The target is a CBS domain-containing protein from the Haloarculaceae, a family of salt-loving archaea.

Target sequence: MTETAVEEIMTTPVLTVAPDETLSDAAWAMRDTAIKSVAVIDADCEPVGILTSTDFVQLAADDVDPSETTVEERMTTTVETIGPDATVSEAATYLLDSGFNHIPVVDGDVVGILTTTDILRHTASTAPA

The site spans two target helices, one bearing A92, T93, L95 and L96 and the other T116 through S125. Around them lie the loop residues F100 and N101, the N-terminus, and the C-terminal tail from T126 to A129. The binder is an 87-residue minibinder that meets this surface with three helices.

Starting binder sequence: SYAAMLQKMILGYIRKILKLADEIREDLKNGADPKIIIRKLKMLLDALAKLIKTVEQMDGIDPADIAQLKKNRRKVRREAEEFIAQQ

All structures and binding outcomes here come from computational prediction, and none is measured in an experiment. Each variant makes one replacement in the parent, the best design so far, and is judged against it. A replacement is carried forward only when its variant becomes the new parent.

Problem: What does K8L, in the binder's first helix, do to the starting design?

Solution: It is predicted to impair binding. Binder K8 rests against target L96, and with leucine there the binder can no longer be placed reliably on the target. Leucine would seem a natural partner for L96, so this contact does not explain the result.

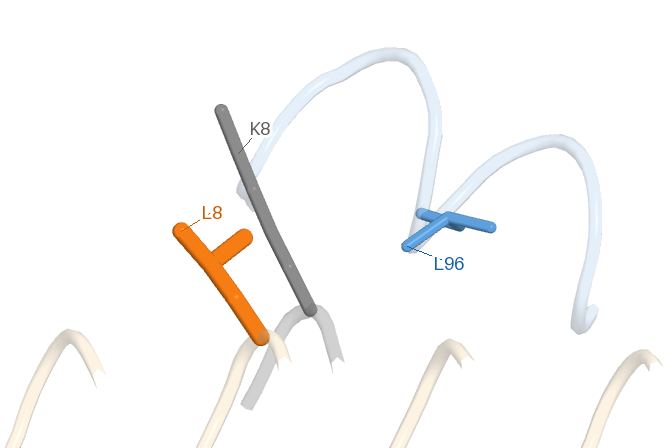
K8L beside target L96, with the old side chain in gray, the new one in orange and the target in blue. Here and below, any dashes link polar atoms that lie close in one sampled model; a bond that most other predictions lack is treated as absent in the text.

Problem: How does L69F, in the binder's third helix, compare with the parent?

Solution: Predicted affinity is lower. Binder L69 lies against target T123 and A124, whereas the variant has no dependable docked position. A rigid aromatic ring may be hard to fit so close to the target helix.

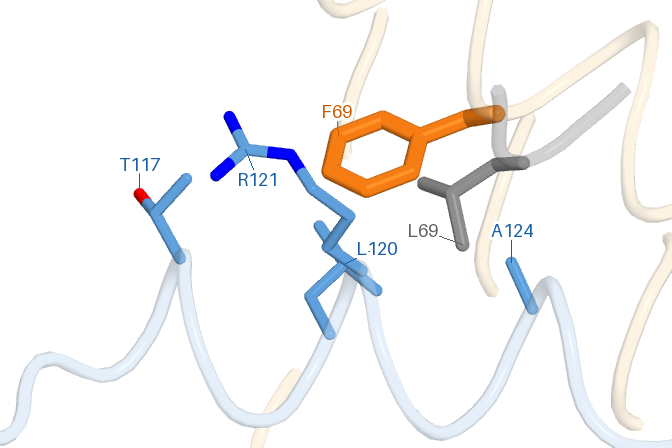
L69F near target T117, L120, R121 and A124, with the old binder superimposed on the new pose.

Problem: What follows from Q7A in the binder's first helix?

Solution: The replacement is predicted to be harmful. Binder Q7 hydrogen-bonds to the backbone of target F100 and to target N101, against which it also rests. Alanine's methyl group can form neither bond, which may be why the binding arrangement becomes uncertain.

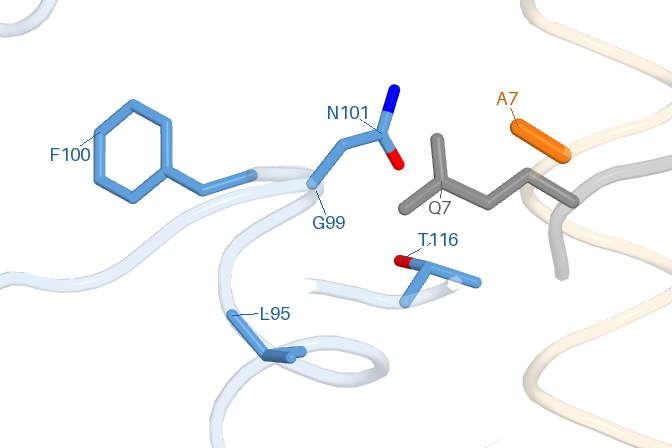
Q7A with target L95, G99, F100, N101 and T116.

Problem: L11R puts a charged side chain in the binder's first helix. What is the effect?

Solution: The modelled interface deteriorates. Binder L11 sits among target L95, L96 and T116, a largely nonpolar patch, and with arginine no convincing complex emerges. The likely cost is burying a charge that has no partner.

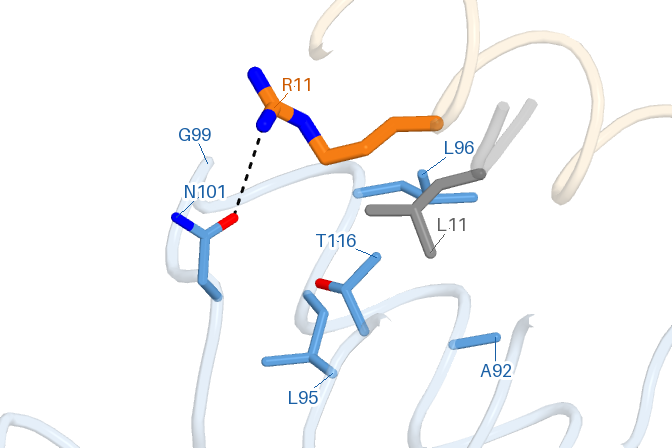
L11R among target A92, L95, L96, G99, N101 and T116.

Problem: How does the binder respond to L69W?

Solution: Tryptophan is predicted to be deleterious. The fit of leucine against target T123 and A124 again gives way to an uncertain placement. Both aromatic replacements behave alike, which suggests that room here is limited.

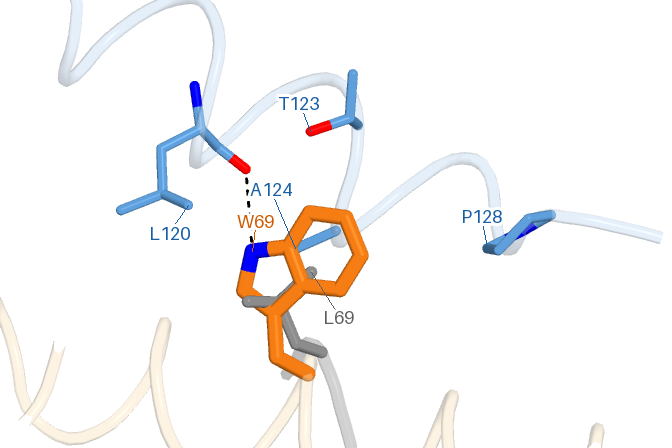
L69W with target L120, T123, A124 and P128.

Problem: What happens when Q7G removes a binder side chain altogether?

Solution: Predicted affinity falls, and the binder's position on the target is left unresolved. Glycine lacks the amide that bonds to target F100 and N101. It may also loosen the helix, but helix-friendly alanine loses out too, so the missing amide is the simpler explanation.

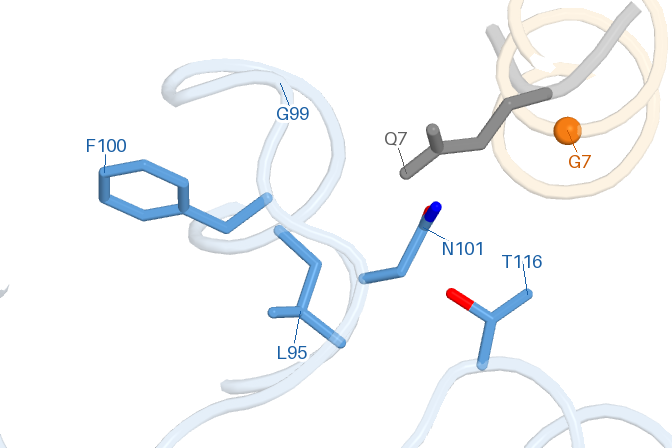
Q7G with target L95, G99, F100, N101 and T116.

Problem: What does I14N do in the binder's first helix?

Solution: It is predicted to be harmful. Binder I14 nestles against target I119 and L120, while the asparagine variant yields no trustworthy bound structure. A polar amide probably makes a poor partner for these two hydrocarbon side chains, which cannot replace its hydrogen bonds to water.

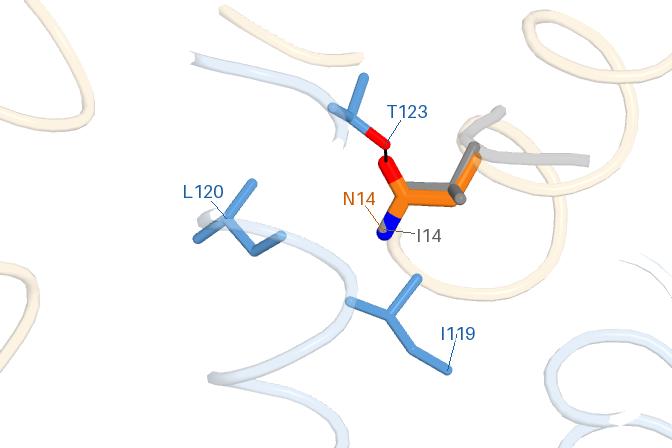
I14N beside target I119, L120 and T123.

Problem: What does R15I do at the next position in the binder?

Solution: The modelled interface improves greatly, and this variant becomes the parent. Binder R15 lies against target T93 and L96. Isoleucine keeps both contacts and adds target A92, plausibly because a compact nonpolar group covers this patch more closely than a long charged one. Farther along the helix, binder L18 now meets target T126, and binder R25 touches target M1 and hydrogen-bonds to the backbone of target A127.

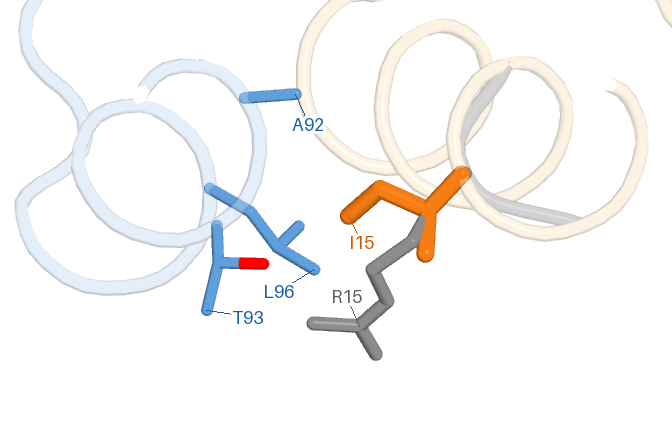
R15I with target A92, T93 and L96.

Problem: How does I15Y compare with this parent?

Solution: Predicted affinity is far lower. Where isoleucine covers target A92, T93 and L96, tyrosine only grazes S89 and T93. Binder I14 and L18 also lose touch with target T123 and T126, respectively, and new contacts from binder A21 and K75 to the target's tail do not compensate. The ring seems too large to settle into the patch.

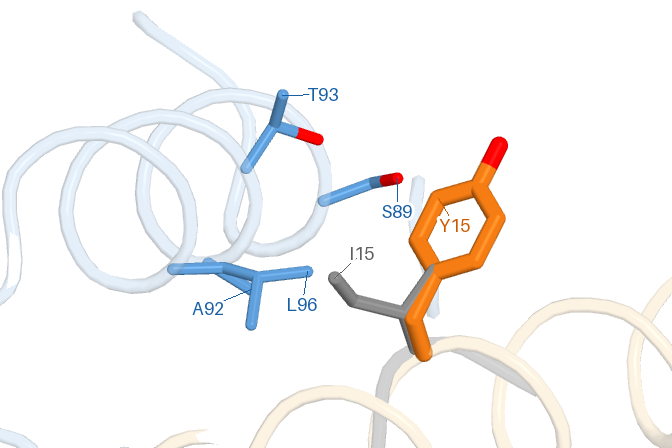
I15Y with target S89, A92, T93 and L96.

Problem: What does L11R do now that the binder carries I15?

Solution: It is predicted to impair binding severely. Leucine's contacts with target L95, L96 and T116 are again exchanged for a complex that cannot be modelled with confidence. A loss in both backgrounds strengthens the inference that this position needs a nonpolar side chain.

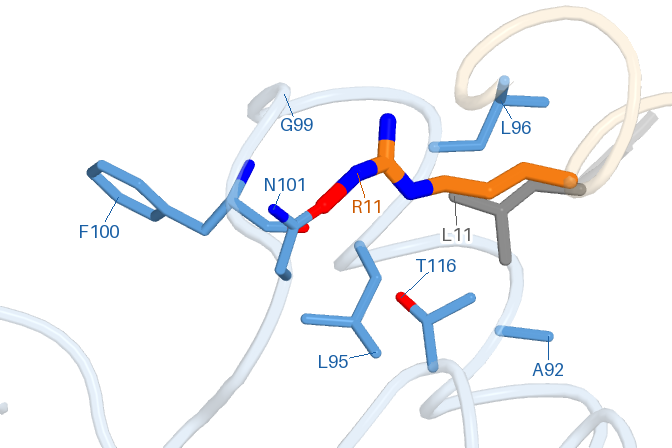
L11R in the I15 binder, with target residues including L95, L96, F100 and T116.

Problem: L44I swaps one isomer for another in the binder's second helix. What results?

Solution: The modelled interface deteriorates. Both side chains touch target P128, but the surroundings shift. Binder L18 loses target T126, binder I24 loses P128, and binder R25 loses its hydrogen bond to target A127. Binder A21 and K75 gain contacts with the tail, and binder Q68 bonds to the backbone of target A124. Branching nearer the backbone may seat the tail less favorably, though these mixed changes give no clear cause.

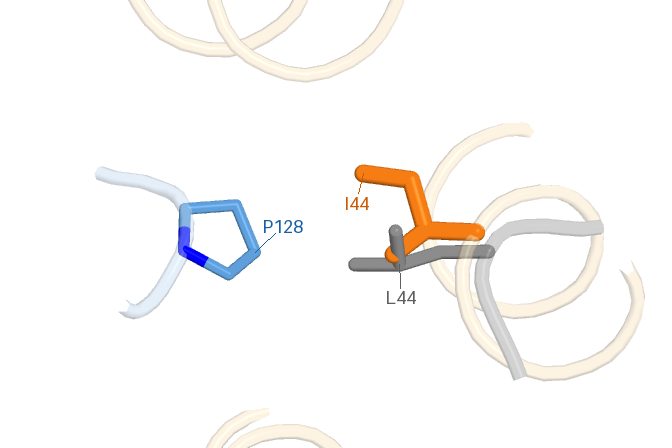
L44I beside target P128.

Problem: What is the effect of L18Y in the binder's first helix?

Solution: It is predicted to be neutral, and the parent stays. Binder L18 touches target T126, whereas tyrosine reaches target M1, T2, V88 and T123 and hydrogen-bonds to T123. Elsewhere, binder I14 and I17 lose T123 as binder L69 gains it, and binder I24 loses target P128 as binder A21 and V76 gain it. The gains and losses appear to cancel, so a better-connected side chain need not make a better design.

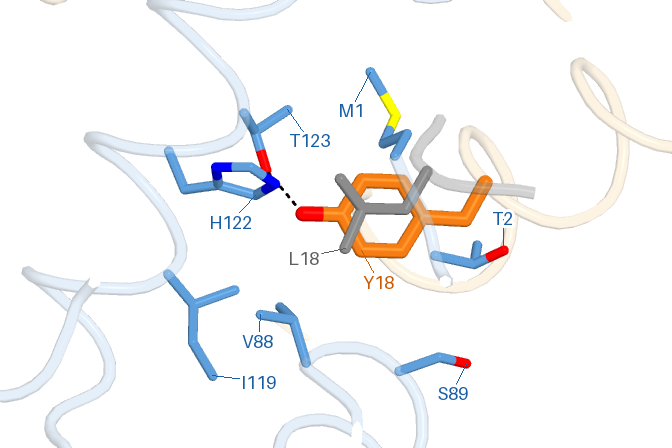
L18Y with target residues including M1, T2, V88 and T123.

Problem: How does R25W, late in the binder's first helix, fare?

Solution: This replacement is predicted to be deleterious. Binder R25 contacts target M1 and P128 and hydrogen-bonds to the backbone of A127. Tryptophan keeps M1 and reaches target A129, but gives up P128 and the bond. Binder I14, L18 and I24 lose contacts too. A flexible hydrogen-bond donor probably suits the tail's backbone better than a rigid ring does.

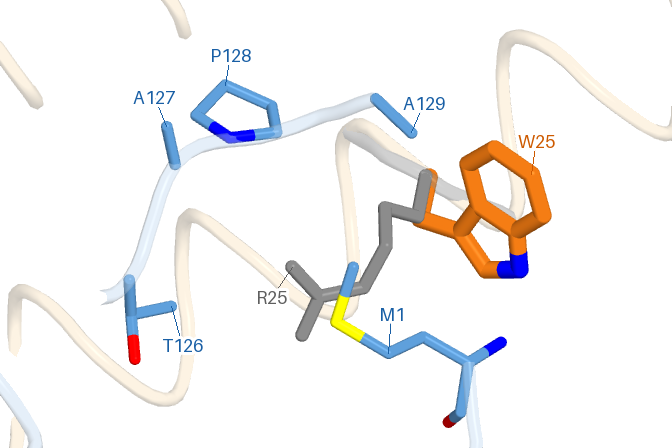
R25W with target M1 and T126 through A129.

Problem: What happens when I15E adds an acidic side chain to the binder?

Solution: Predicted affinity drops sharply. Glutamate hydrogen-bonds to target T93 but gives up isoleucine's close fit against A92, T93 and L96. Binder K8, I14 and L18 also part from target L96, T123 and T126, respectively. The polar bond is apparently a poor trade for nonpolar coverage.

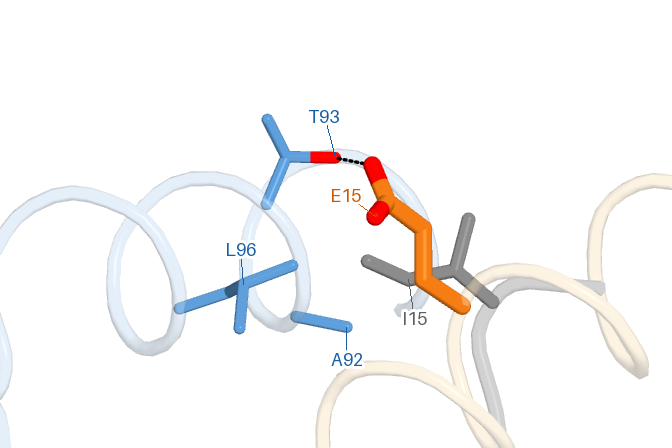
I15E with target A92, T93 and L96.

Problem: And what of I15W at the same binder position?

Solution: It is predicted to be very harmful. Tryptophan touches target L96 and hydrogen-bonds to T93, but misses A92, and binder K8, I14 and L18 lose the same contacts as with glutamate. Of the residues tried here, only isoleucine engages A92, which suggests that shape matters along with hydrophobicity.

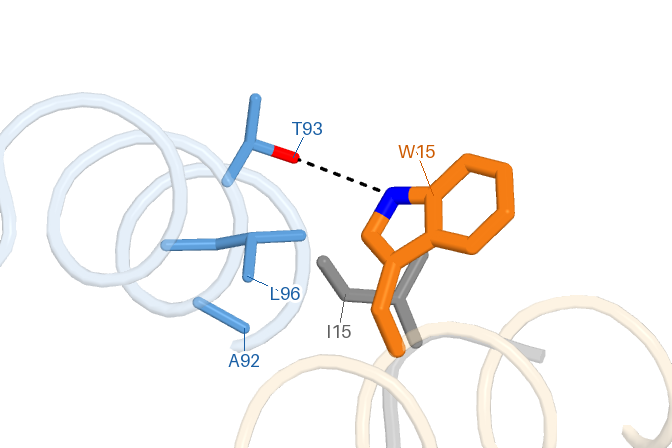
I15W with target A92, T93 and L96.

Problem: How does the binder fare with Q7Y?

Solution: The modelled interface deteriorates. Tyrosine leans on target N101 and T116 but makes neither of glutamine's hydrogen bonds to F100 and N101. At the target's tail, binder A21 and V76 gain contacts while binder L18 and I24 lose them. With both smaller and larger replacements falling short, glutamine's bonds to the loop look like the important feature.

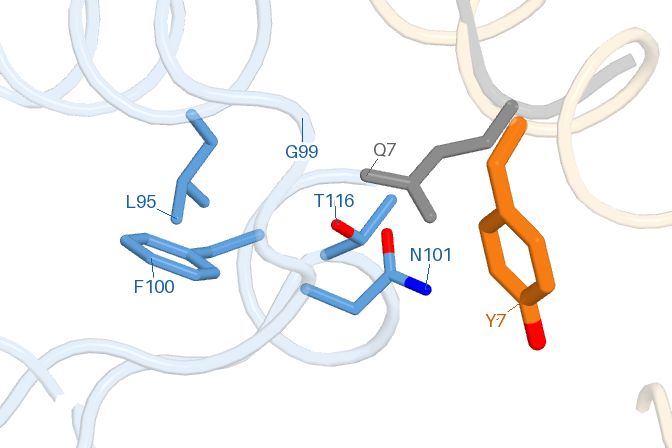
Q7Y with target L95, G99, F100, N101 and T116.

Problem: V55L lengthens a side chain in the binder's second helix. What follows?

Solution: The change is predicted to be harmless, but it brings no clear advantage and is not kept. Valine and leucine both rest on target L120, so either aliphatic residue seems to serve. A salt bridge appears between binder D62 and target R121 without evident benefit, perhaps because water competes for such charges.

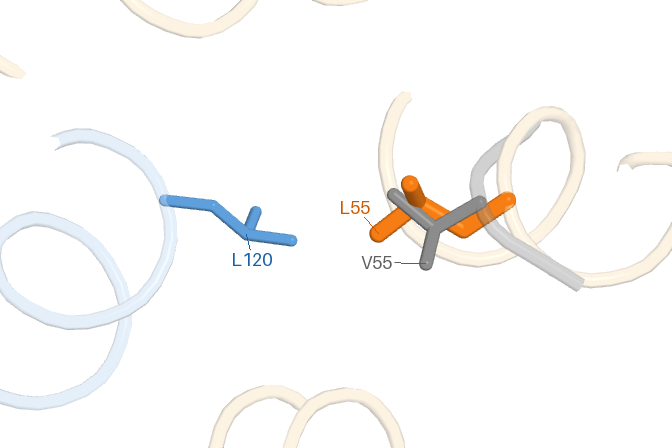
V55L beside target L120.

Problem: What does L41Y do in the binder's second helix?

Solution: It is predicted to improve binding, and the variant becomes the parent, carrying R15I as well. Binder L41 has no consistent contact with the target, whereas tyrosine reaches target P128. Aromatic rings often stack well against proline, which may account for the gain. Binder A21, N72 and K75 also pick up contacts with target P128, S125 and A127, respectively, so the tail is more fully enclosed.

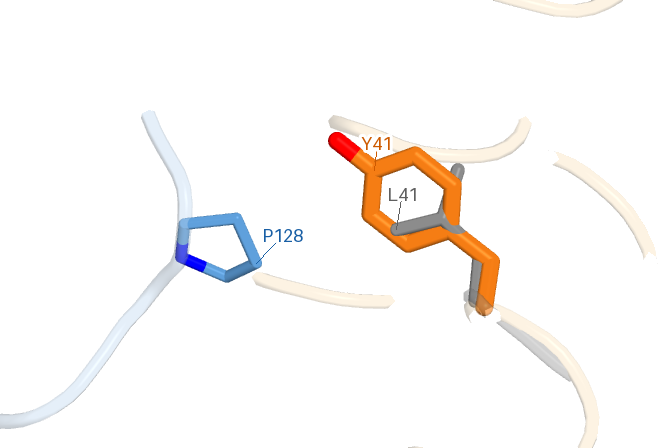
L41Y beside target P128.

Problem: What is the effect of E79M in the binder's third helix?

Solution: Predicted affinity is about the same, so the parent keeps its glutamate. Binder E79 touches target A129 and hydrogen-bonds to its backbone. Methionine gives up that bond and lies against target P128 and A129. Meanwhile binder A21 loses its contact with P128, and binder R25 its bond to the P128 backbone. The added nonpolar contact may roughly offset these losses.

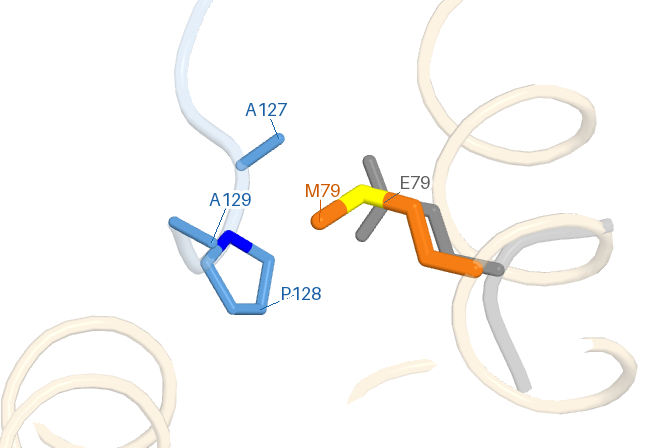
E79M with target A127, P128 and A129.

The best design overall carries R15I and L41Y. Its predicted binding is far better than that of the starting design, and its interface is modelled with confidence.

Final binder sequence: SYAAMLQKMILGYIIKILKLADEIREDLKNGADPKIIIRKYKMLLDALAKLIKTVEQMDGIDPADIAQLKKNRRKVRREAEEFIAQQ

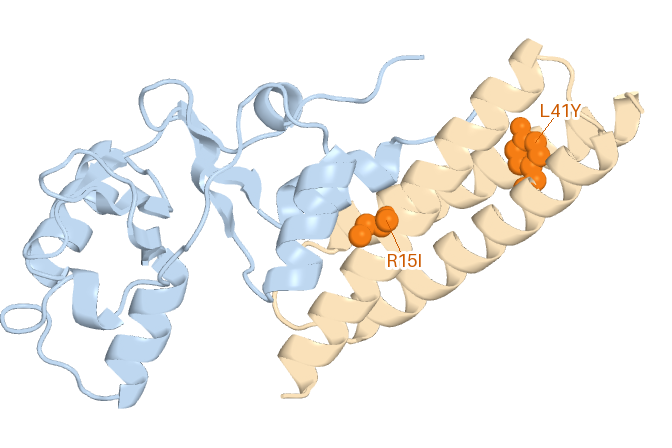
The whole final complex, with the target in pale blue, the binder in pale orange, and binder I15 and Y41 as orange spheres.

The predictions favor a binder that lays compact aliphatic side chains across the target's two helices. Binder L11 and I15 cover the patch around target A92 and L96, while binder I14, L51, V55 and L69 gather around target L120. Isoleucine at binder position 15 gives the largest predicted gain, and position 55 accepts valine or leucine.

At the edges, the predictions favor hydrogen bonds to the target's backbone: glutamine at binder position 7 for the loop at target F100 and N101, and arginine at binder position 25 for the tail. They also favor surrounding target P128, with tyrosine at binder position 41 and leucine at 44. Binder N72 adds backbone bonds and binder D65 pairs with target R121, though no variant tests either.

The changes to avoid, by these predictions, are charged or polar side chains at binder positions 11, 14 and 15, aromatic bulk at 15 and 69, and loss of the hydrogen-bonding groups at 7 and 25. Even the plausible-looking K8L and L44I are disfavored. Extra contacts alone, as with tyrosine at binder position 18, need not raise predicted affinity when neighboring residues lose theirs.